# Fitting a nanobody to a bacterial CARDB domain-containing protein

This site on a bacterial CARDB domain-containing protein posed a problem of grip. Its strands and loops were rich in threonine, alanine and glycine, with few large hydrophobic side chains to bury and no charged ones to pair.

Target sequence: MTTGRLGAVDLSATTNTLVYTVPASTIATVSINVANRNATPIAIRLAHLNGAIGTLGNEDYIEYDFVIPGNETLERTGIVMAATHTIVAYSDTANVSVQVYGWEELT

Starting nanobody: QVQLVESGGGLVQSGDSLRLSCTASGRISSFDAMGWYRQAPGKRRELVADIYSDGATNYADSVKGRFTISRDNTKDTVYLQMNSLKPEDTAVYYCNADGYTEEDIYWGKGTQVTVSS

A model of the two together, with the target as the first chain:
Amino acid sequence: MTTGRLGAVDLSATTNTLVYTVPASTIATVSINVANRNATPIAIRLAHLNGAIGTLGNEDYIEYDFVIPGNETLERTGIVMAATHTIVAYSDTANVSVQVYGWEELT
Amino acid sequence: QVQLVESGGGLVQSGDSLRLSCTASGRISSFDAMGWYRQAPGKRRELVADIYSDGATNYADSVKGRFTISRDNTKDTVYLQMNSLKPEDTAVYYCNADGYTEEDIYWGKGTQVTVSS
């Protein structure tokens, strides 16, 4: 059982990036925090997939081109994930920090 | 650039077994997941099974209990053991490897599996 920061990335521009994969025999309840480290607005995408990054489909998005003002953050909470589910993030601009945190429970 | 090479496909009869192999030109331990997809004529490509770096696996409902995915990191190879094959399993089977960004998603050329009644 793991609690706390489960994944973290500094995003490159325009590149879907894996942030977190739920381990075997595990369910996870997570929050996602996105910090815009630019002084200008950016657009981000967040997705919760039932599999690896290559399976990303339109139905997986929980945010799509959501605008975060300069130097502000977005938080999404209460995301329940099964083993092998993933969180994938994207930003149109670099200098965006993404963290996935919460807790994992063995099943 | 990683290359994935499938082998082990062929023509078999209903109820037979086959084992597919997929060998990577690079270290498979560097990927988040590897797996097998299949595509029958006139159908979309669908996930058959995948395996993650920690050993977690997924299977399509249609193959659960019949197929088993495994990996050997020392040989950079992923296997699909296919038992109790049915004509509905007839398809081209593709090996896939997923890294940590969309720039590191790789596919093999595919291997044909044909199951006759």

All structures and outcomes here were computed from modelled complexes, not measured. Numbering runs sequentially along each chain, without an antibody scheme.

At the start, the binder's CDR3 lay along target residues T15 to L18 and also touched the target loop from A52 to G54. CDR1 met target L18 and T21, while CDR2 reached target T21, A24, A52 and T84. Each step mutated the current lead, initially this nanobody, and was judged against it.

## Step 1: Y52S and Y100F

Binding-wise, the Y52S/Y100F variant was predicted to be impaired. In CDR2, Y52 had rested against target T21, A52 and T84 and hydrogen-bonded to the A52 backbone, whereas serine made no lasting contact. In CDR3, F100 kept tyrosine's packing and main-chain hydrogen bond with target L18, so I suspected the missing ring at 52. Neither mutation was kept.

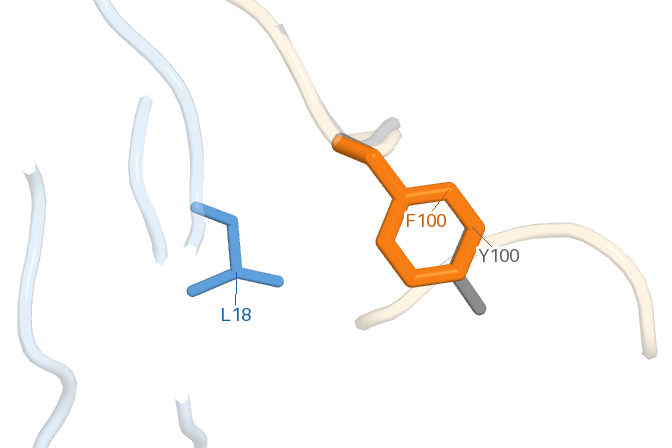
Y100F beside target L18, with the old side chain gray, the new one orange and the target's residues blue. The close-ups each come from a single predicted structure, whose polar contacts are dashed; some don't hold up in repeat predictions, and the text doesn't count them.

## Step 2: D54E and N58K

The D54E/N58K variant probably bound as strongly as the current lead, going by the prediction, and was not adopted. The longer glutamate lost D54's hydrogen bond to the target's A24 backbone. Also in CDR2, K58 preserved the bond to target T84, packed against it and reached the backbone of target N50. Gain and loss may have cancelled.

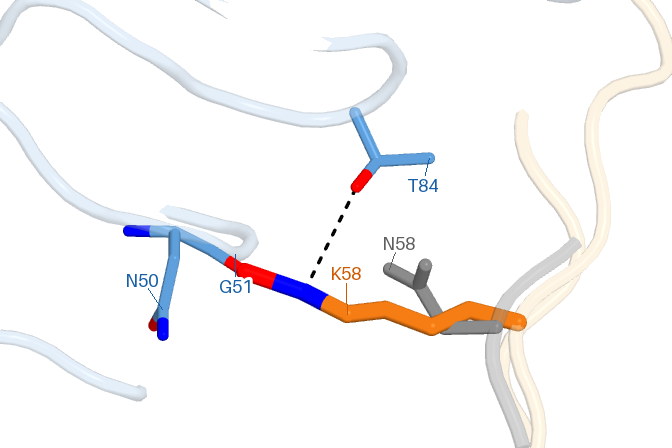
N58K with target N50, G51 and T84.

## Step 3: D98T and Y100F

My guess from the modelling was that D98T with Y100F greatly weakened binding. In CDR3, D98 had lain against target A52 and I53, and Y100 against target L18. The variant could not be placed reliably, so no new contacts explained the loss, and it was dropped.

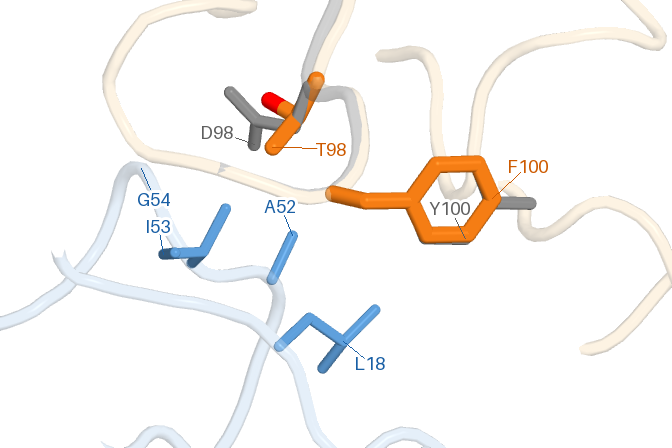
Y100F and D98T with target L18, A52, I53 and G54.

## Step 4: Y52D and I105V

Predicted binding strength for the Y52D/I105V variant seemed far lower than for the current lead, which stayed. No dependable binding geometry emerged. Aspartate replaced a packed ring with a charge that would plausibly be costly to bury, although valine also shortened the CDR3 side chain that had touched target I53 and G54.

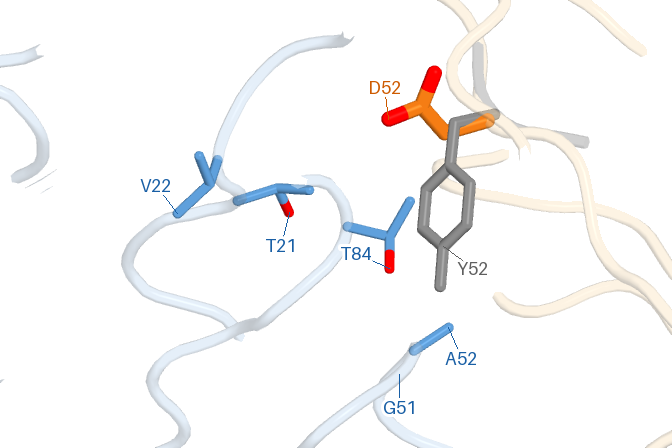
Y52D with target T21, G51, A52 and T84.

## Step 5: D98N and E102D

In binding terms, the D98N/E102D variant was predicted to be improved, and it became the current lead. N98 still lay against target A52 and I53 but added a hydrogen bond to the target's G54 backbone, perhaps because an amide can donate where a carboxylate cannot. The shorter D102 gave up target T15 while keeping its main-chain and side-chain bonds with target N16. Either mutation could have supplied the gain.

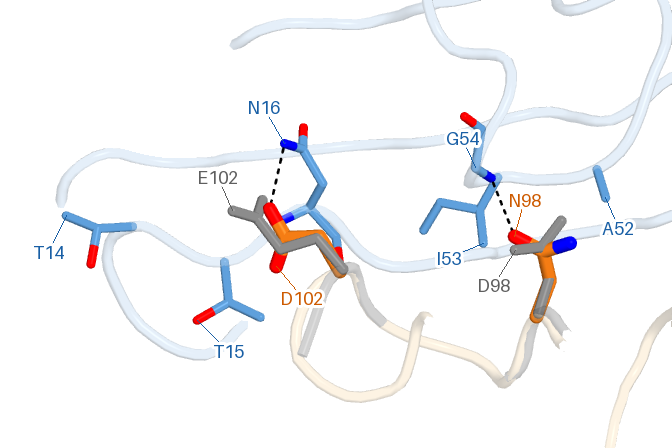
E102D and D98N with target T15, N16, A52, I53 and G54.

## Step 6: D32Y and E103K

As modelled, the D32Y/E103K variant probably bound more strongly, and both mutations were carried forward. In CDR1, tyrosine gave up aspartate's bond to target T21 but spanned target L18, A52 and I53, bonding to the I53 backbone. A ring seemed well suited to that hydrophobic patch, though its effect was not isolated. In CDR3, K103 touched target T15 as glutamate had.

Elsewhere, the binder's framework Y37 met target T55 and its D102 reached target T15, while its Y52 stopped packing against target A52.

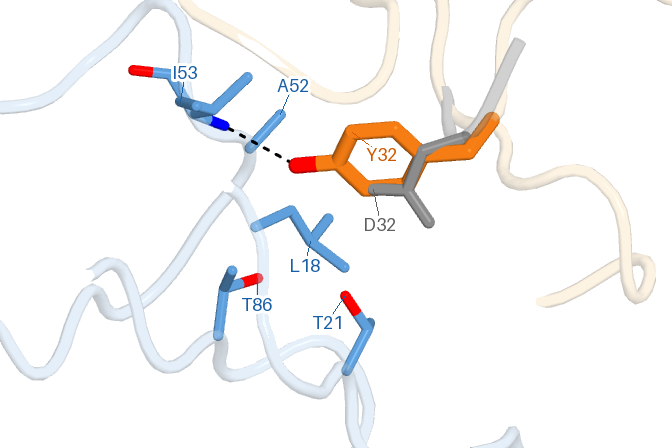
D32Y with target L18, T21, A52, I53 and T86.

## Step 7: Y32K and G99D

My reading of the prediction was that Y32K with G99D severely weakened binding. With no trustworthy complex to inspect, I could only reason from chemistry. Lysine removed the ring spanning target L18 and I53, and aspartate put bulk and charge where a CDR3 glycine had grazed that same I53. The pair was discarded.

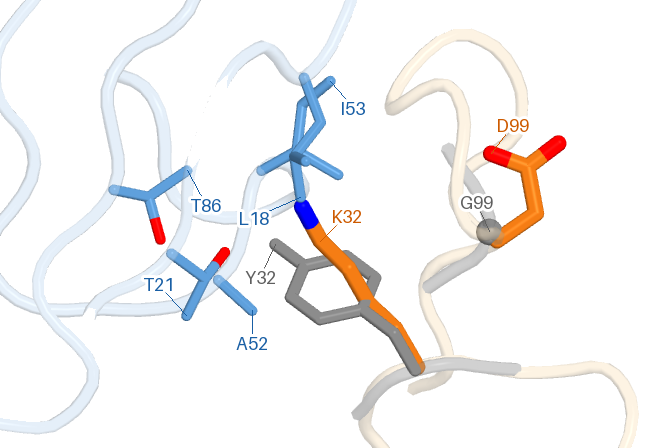
Y32K and G99D laid onto the earlier design's pose, with target L18, T21, A52 and I53.

## Step 8: Y100L and T101I

Computed binding for the Y100L/T101I variant seemed far weaker than for the current lead, which remained. Binder Y100 had paired its backbone with target L18, and T101 had nestled against target T15 and T17. The variant's position was uncertain, but the new branched side chains may have fitted poorly along this closely paired stretch.

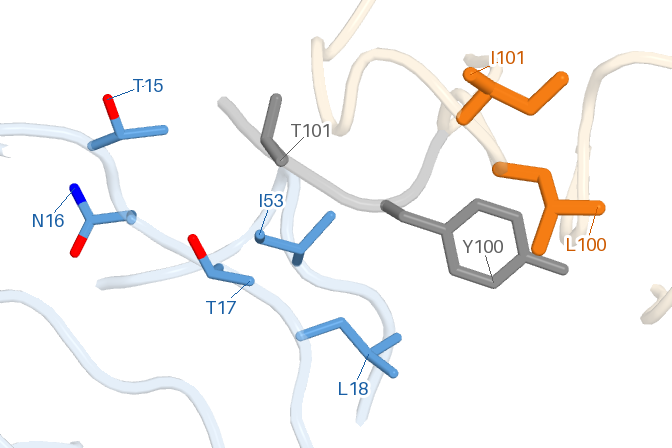
T101I and Y100L laid onto the earlier design's pose, with target T15, N16, T17 and L18.

## Step 9: Y52F and I105V

Binding-wise, the Y52F/I105V variant was computed to be improved, and it took over as the current lead. Lacking the hydroxyl, F52 lost the bond to target A52, yet kept target T21 and T84 and added G51. V105 retained target G54 but released I53, and binder D102 slipped off target T15.

These contacts did not clearly explain the gain. They did suggest that the ring mattered more than its hydroxyl, and the result made Y52D the likelier culprit in step 4.

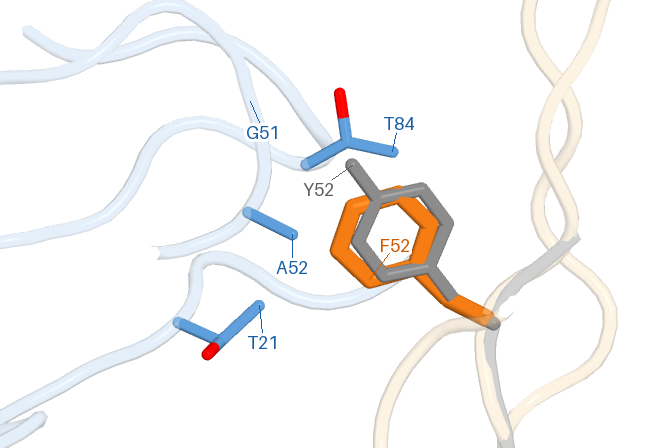
Y52F with target T21, G51, A52 and T84.

## Step 10: Y100F and D102L

The Y100F/D102L variant probably bound less strongly, according to the prediction, and was set aside. Both main-chain pairings survived, but F100 stopped packing against target L18, and leucine could not reproduce aspartate's side-chain bonds to target N16. Binder F52 also lost target G51. New contacts from L102, Y32 and K103 to target I53, T21 and T15, respectively, apparently did not compensate.

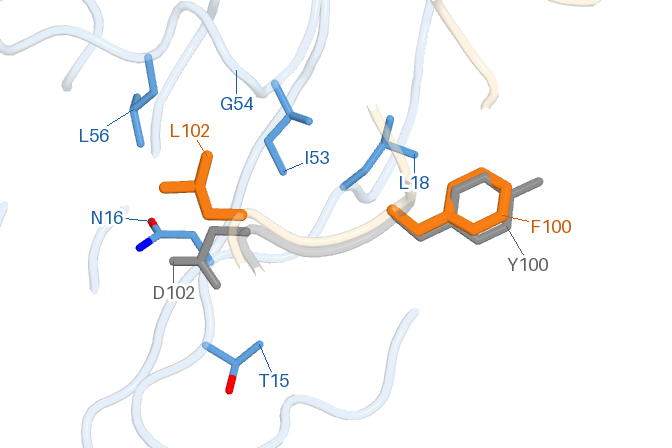
D102L and Y100F with target T15, N16, L18 and I53.

## Step 11: Y32W and T101V

My guess from the computed result was that Y32W with T101V weakened binding sharply. Tryptophan reached further, adding target T21 and T86, and exchanged the hydrogen bond to target I53 for one to T21. V101 packed as threonine had. However, binder F52 lost target T21 and G51, and binder N58 lost its bond to target T84. The larger ring may have displaced CDR2, and the current lead stood.

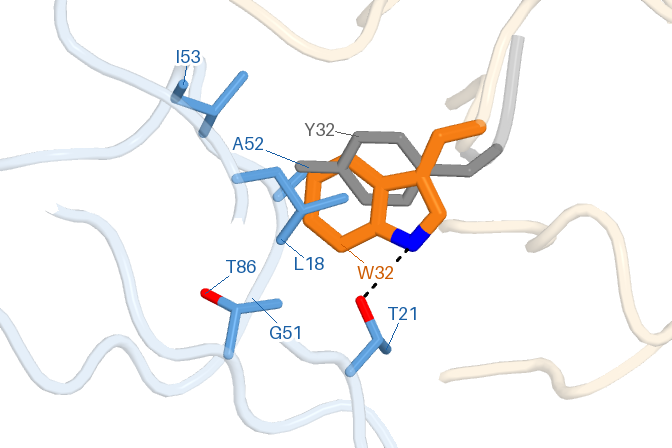
Y32W with target L18, T21, A52, I53 and T86.

## Step 12: D54N and V105I

Modelled binding strength for the D54N/V105I variant seemed far below that of the current lead. N54 lost the backbone bond to target A24 and merely brushed that loop, while I105 recovered target I53. Since earlier leads had carried isoleucine, I leaned towards blaming the lost carboxylate. Neither mutation went forward.

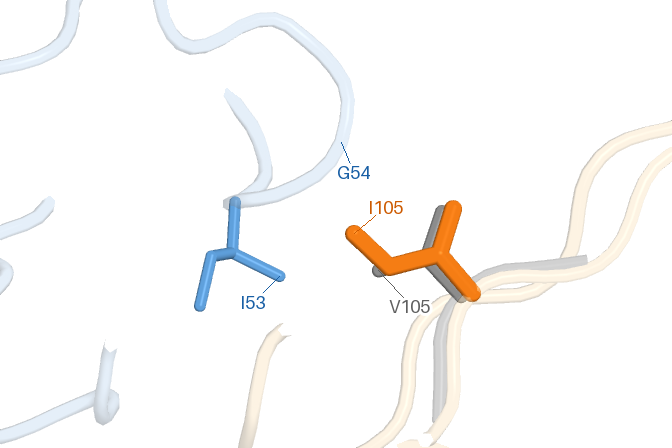
V105I with target I53 and G54.

## Step 13: F52G and D54S

For binding, the F52G/D54S variant was predicted to be badly impaired, and it was dropped. Glycine removed the ring covering target T21, G51 and T84, and serine lost the bond to target A24. Neither held a stable contact, and binder N58 lost its bond to target T84 too, suggesting that much of CDR2 had let go.

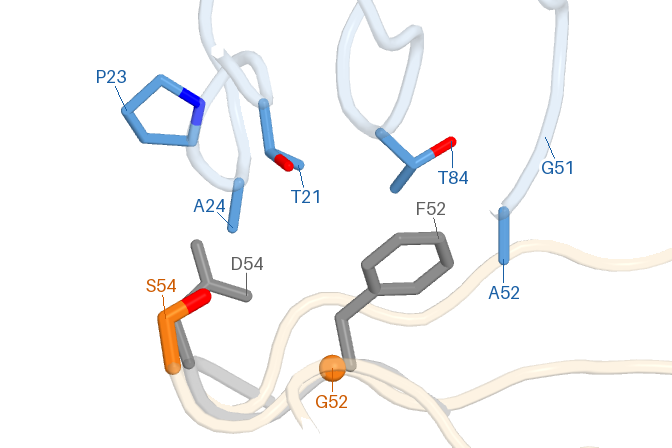
F52G and D54S with target T21, A24, G51 and T84.

## Step 14: Y100K and T101S

The modelled Y100K/T101S variant probably bound about as strongly as the current lead, without replacing it. K100 kept both the main-chain bond and the packing with target L18, presumably using its methylene groups in place of the ring. S101 only skimmed target T15 and T17, where threonine had packed. An aromatic residue at binder position 100 therefore looked dispensable.

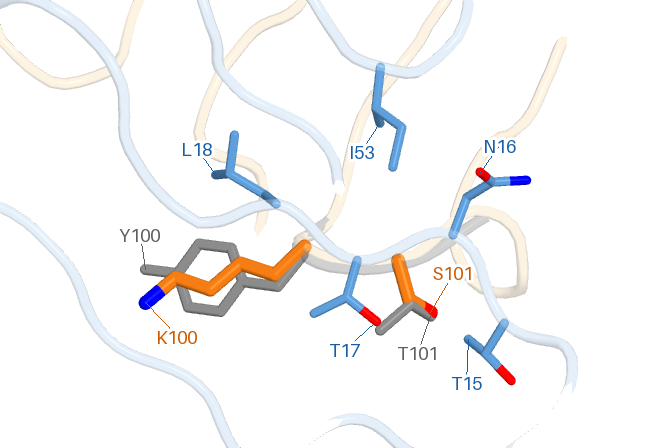
Y100K and T101S with target T15, N16, T17 and L18.

## Step 15: D54V and A56M

I took the prediction to mean that D54V with A56M greatly weakened binding. Valine had no polar side chain to bond to target A24 and fell out of steady contact. In the same CDR2 loop, methionine extended alanine's contact with target A24 to P23, but binder Y32 lost its packing against target I53, and F52 lost target T21 and G51. The pair appeared to unseat both rings and was not kept.

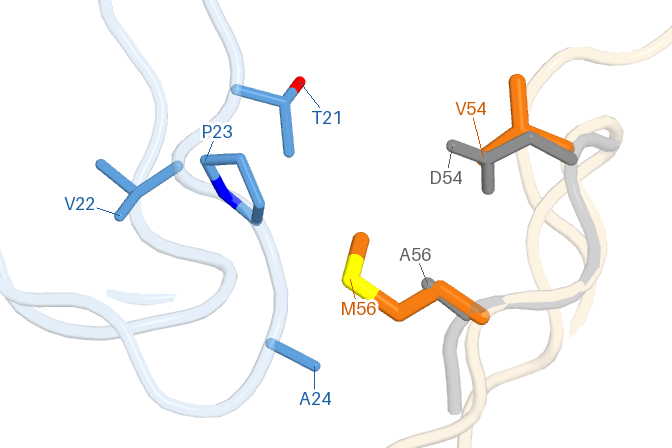
A56M and D54V with target T21, V22, P23 and A24, the old binder laid onto the new pose.

## Step 16: A56L and N98A

Expected binding strength for the A56L/N98A variant seemed much lower than for the current lead, which stayed. Leucine added target P23 and T84, while A98 lost the bond to target G54 and scarcely reached A52 and I53. Binder D54 and N58 lost their hydrogen bonds, and V105 its packing. Binder L47, D50 and K103 found new contacts with target T55, A52 and T14, respectively, which suggested a shifted, poorer fit.

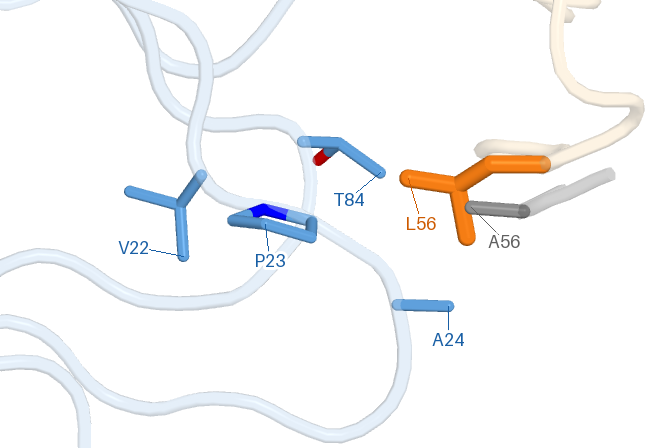
A56L with target V22, P23, A24 and T84.

## Step 17: N58F and T101S

Binding-wise, the N58F/T101S variant was predicted to be heavily impaired, and it was discarded. Phenylalanine could not replace N58's hydrogen bond and hardly met target T84. S101 again sat loosely by target T15 and T17. Because T101S had been tolerated alongside Y100K, N58F was the likelier cause.

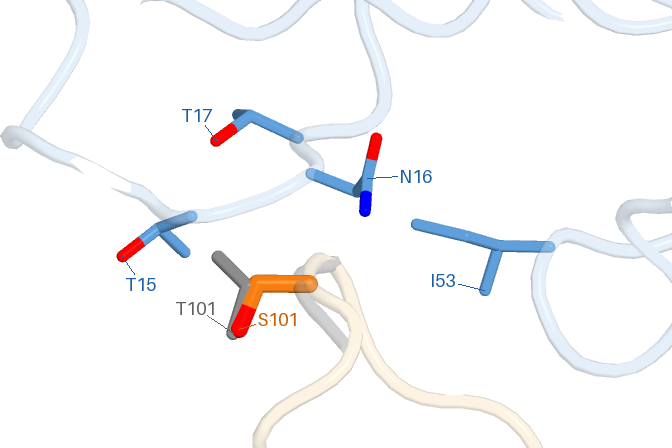
T101S with target T15, N16, T17 and I53.

## The resulting design and the target's preferences

The best design came from step 9 and was predicted to bind far better than the start, in a confidently modelled complex. It carried D32Y, Y52F, D98N, E102D, E103K and I105V.

Final nanobody: QVQLVESGGGLVQSGDSLRLSCTASGRISSFYAMGWYRQAPGKRRELVADIFSDGATNYADSVKGRFTISRDNTKDTVYLQMNSLKPEDTAVYYCNANGYTDKDVYWGKGTQVTVSS

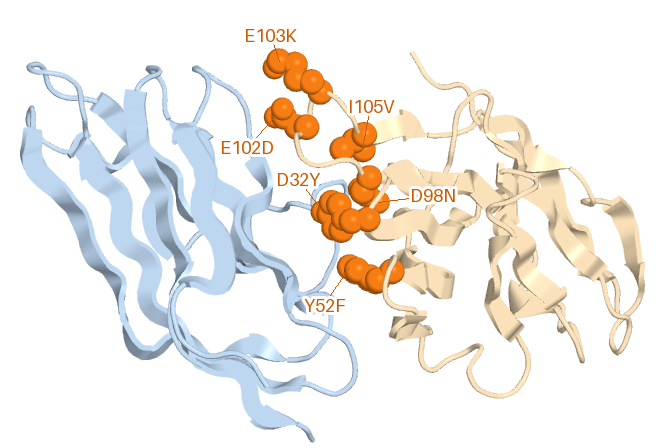
The whole final complex, with the target pale blue, the binder pale orange and the side chains that differ from the start as orange spheres.

Mutations always came in pairs, so single-position preferences remained inferences. The predictions favored moderately sized rings on the binder: tyrosine at 32 across target L18, A52 and I53, and phenylalanine at 52 against target T21, G51 and T84.

Around those rings they favored hydrogen bonds, many to the target's backbone: binder D54 to target A24, N98 to target G54, and D102 to target N16. Binder position 58 suited a polar partner for target T84, either asparagine or possibly lysine. CDR3 positions 100 and 102 paired their main chains with target L18 and N16, and compact binder residues A56, T101 and V105 completed the packing.

The binder changes to avoid, on these predictions, were removing the ring at 52, lysine or tryptophan at 32, losing the acid at 54, larger side chains at 56, and nonpolar replacements at 58, 98, 101 or 102. Extra local contact was not favored when it came with the loss of existing ring packing and hydrogen bonds.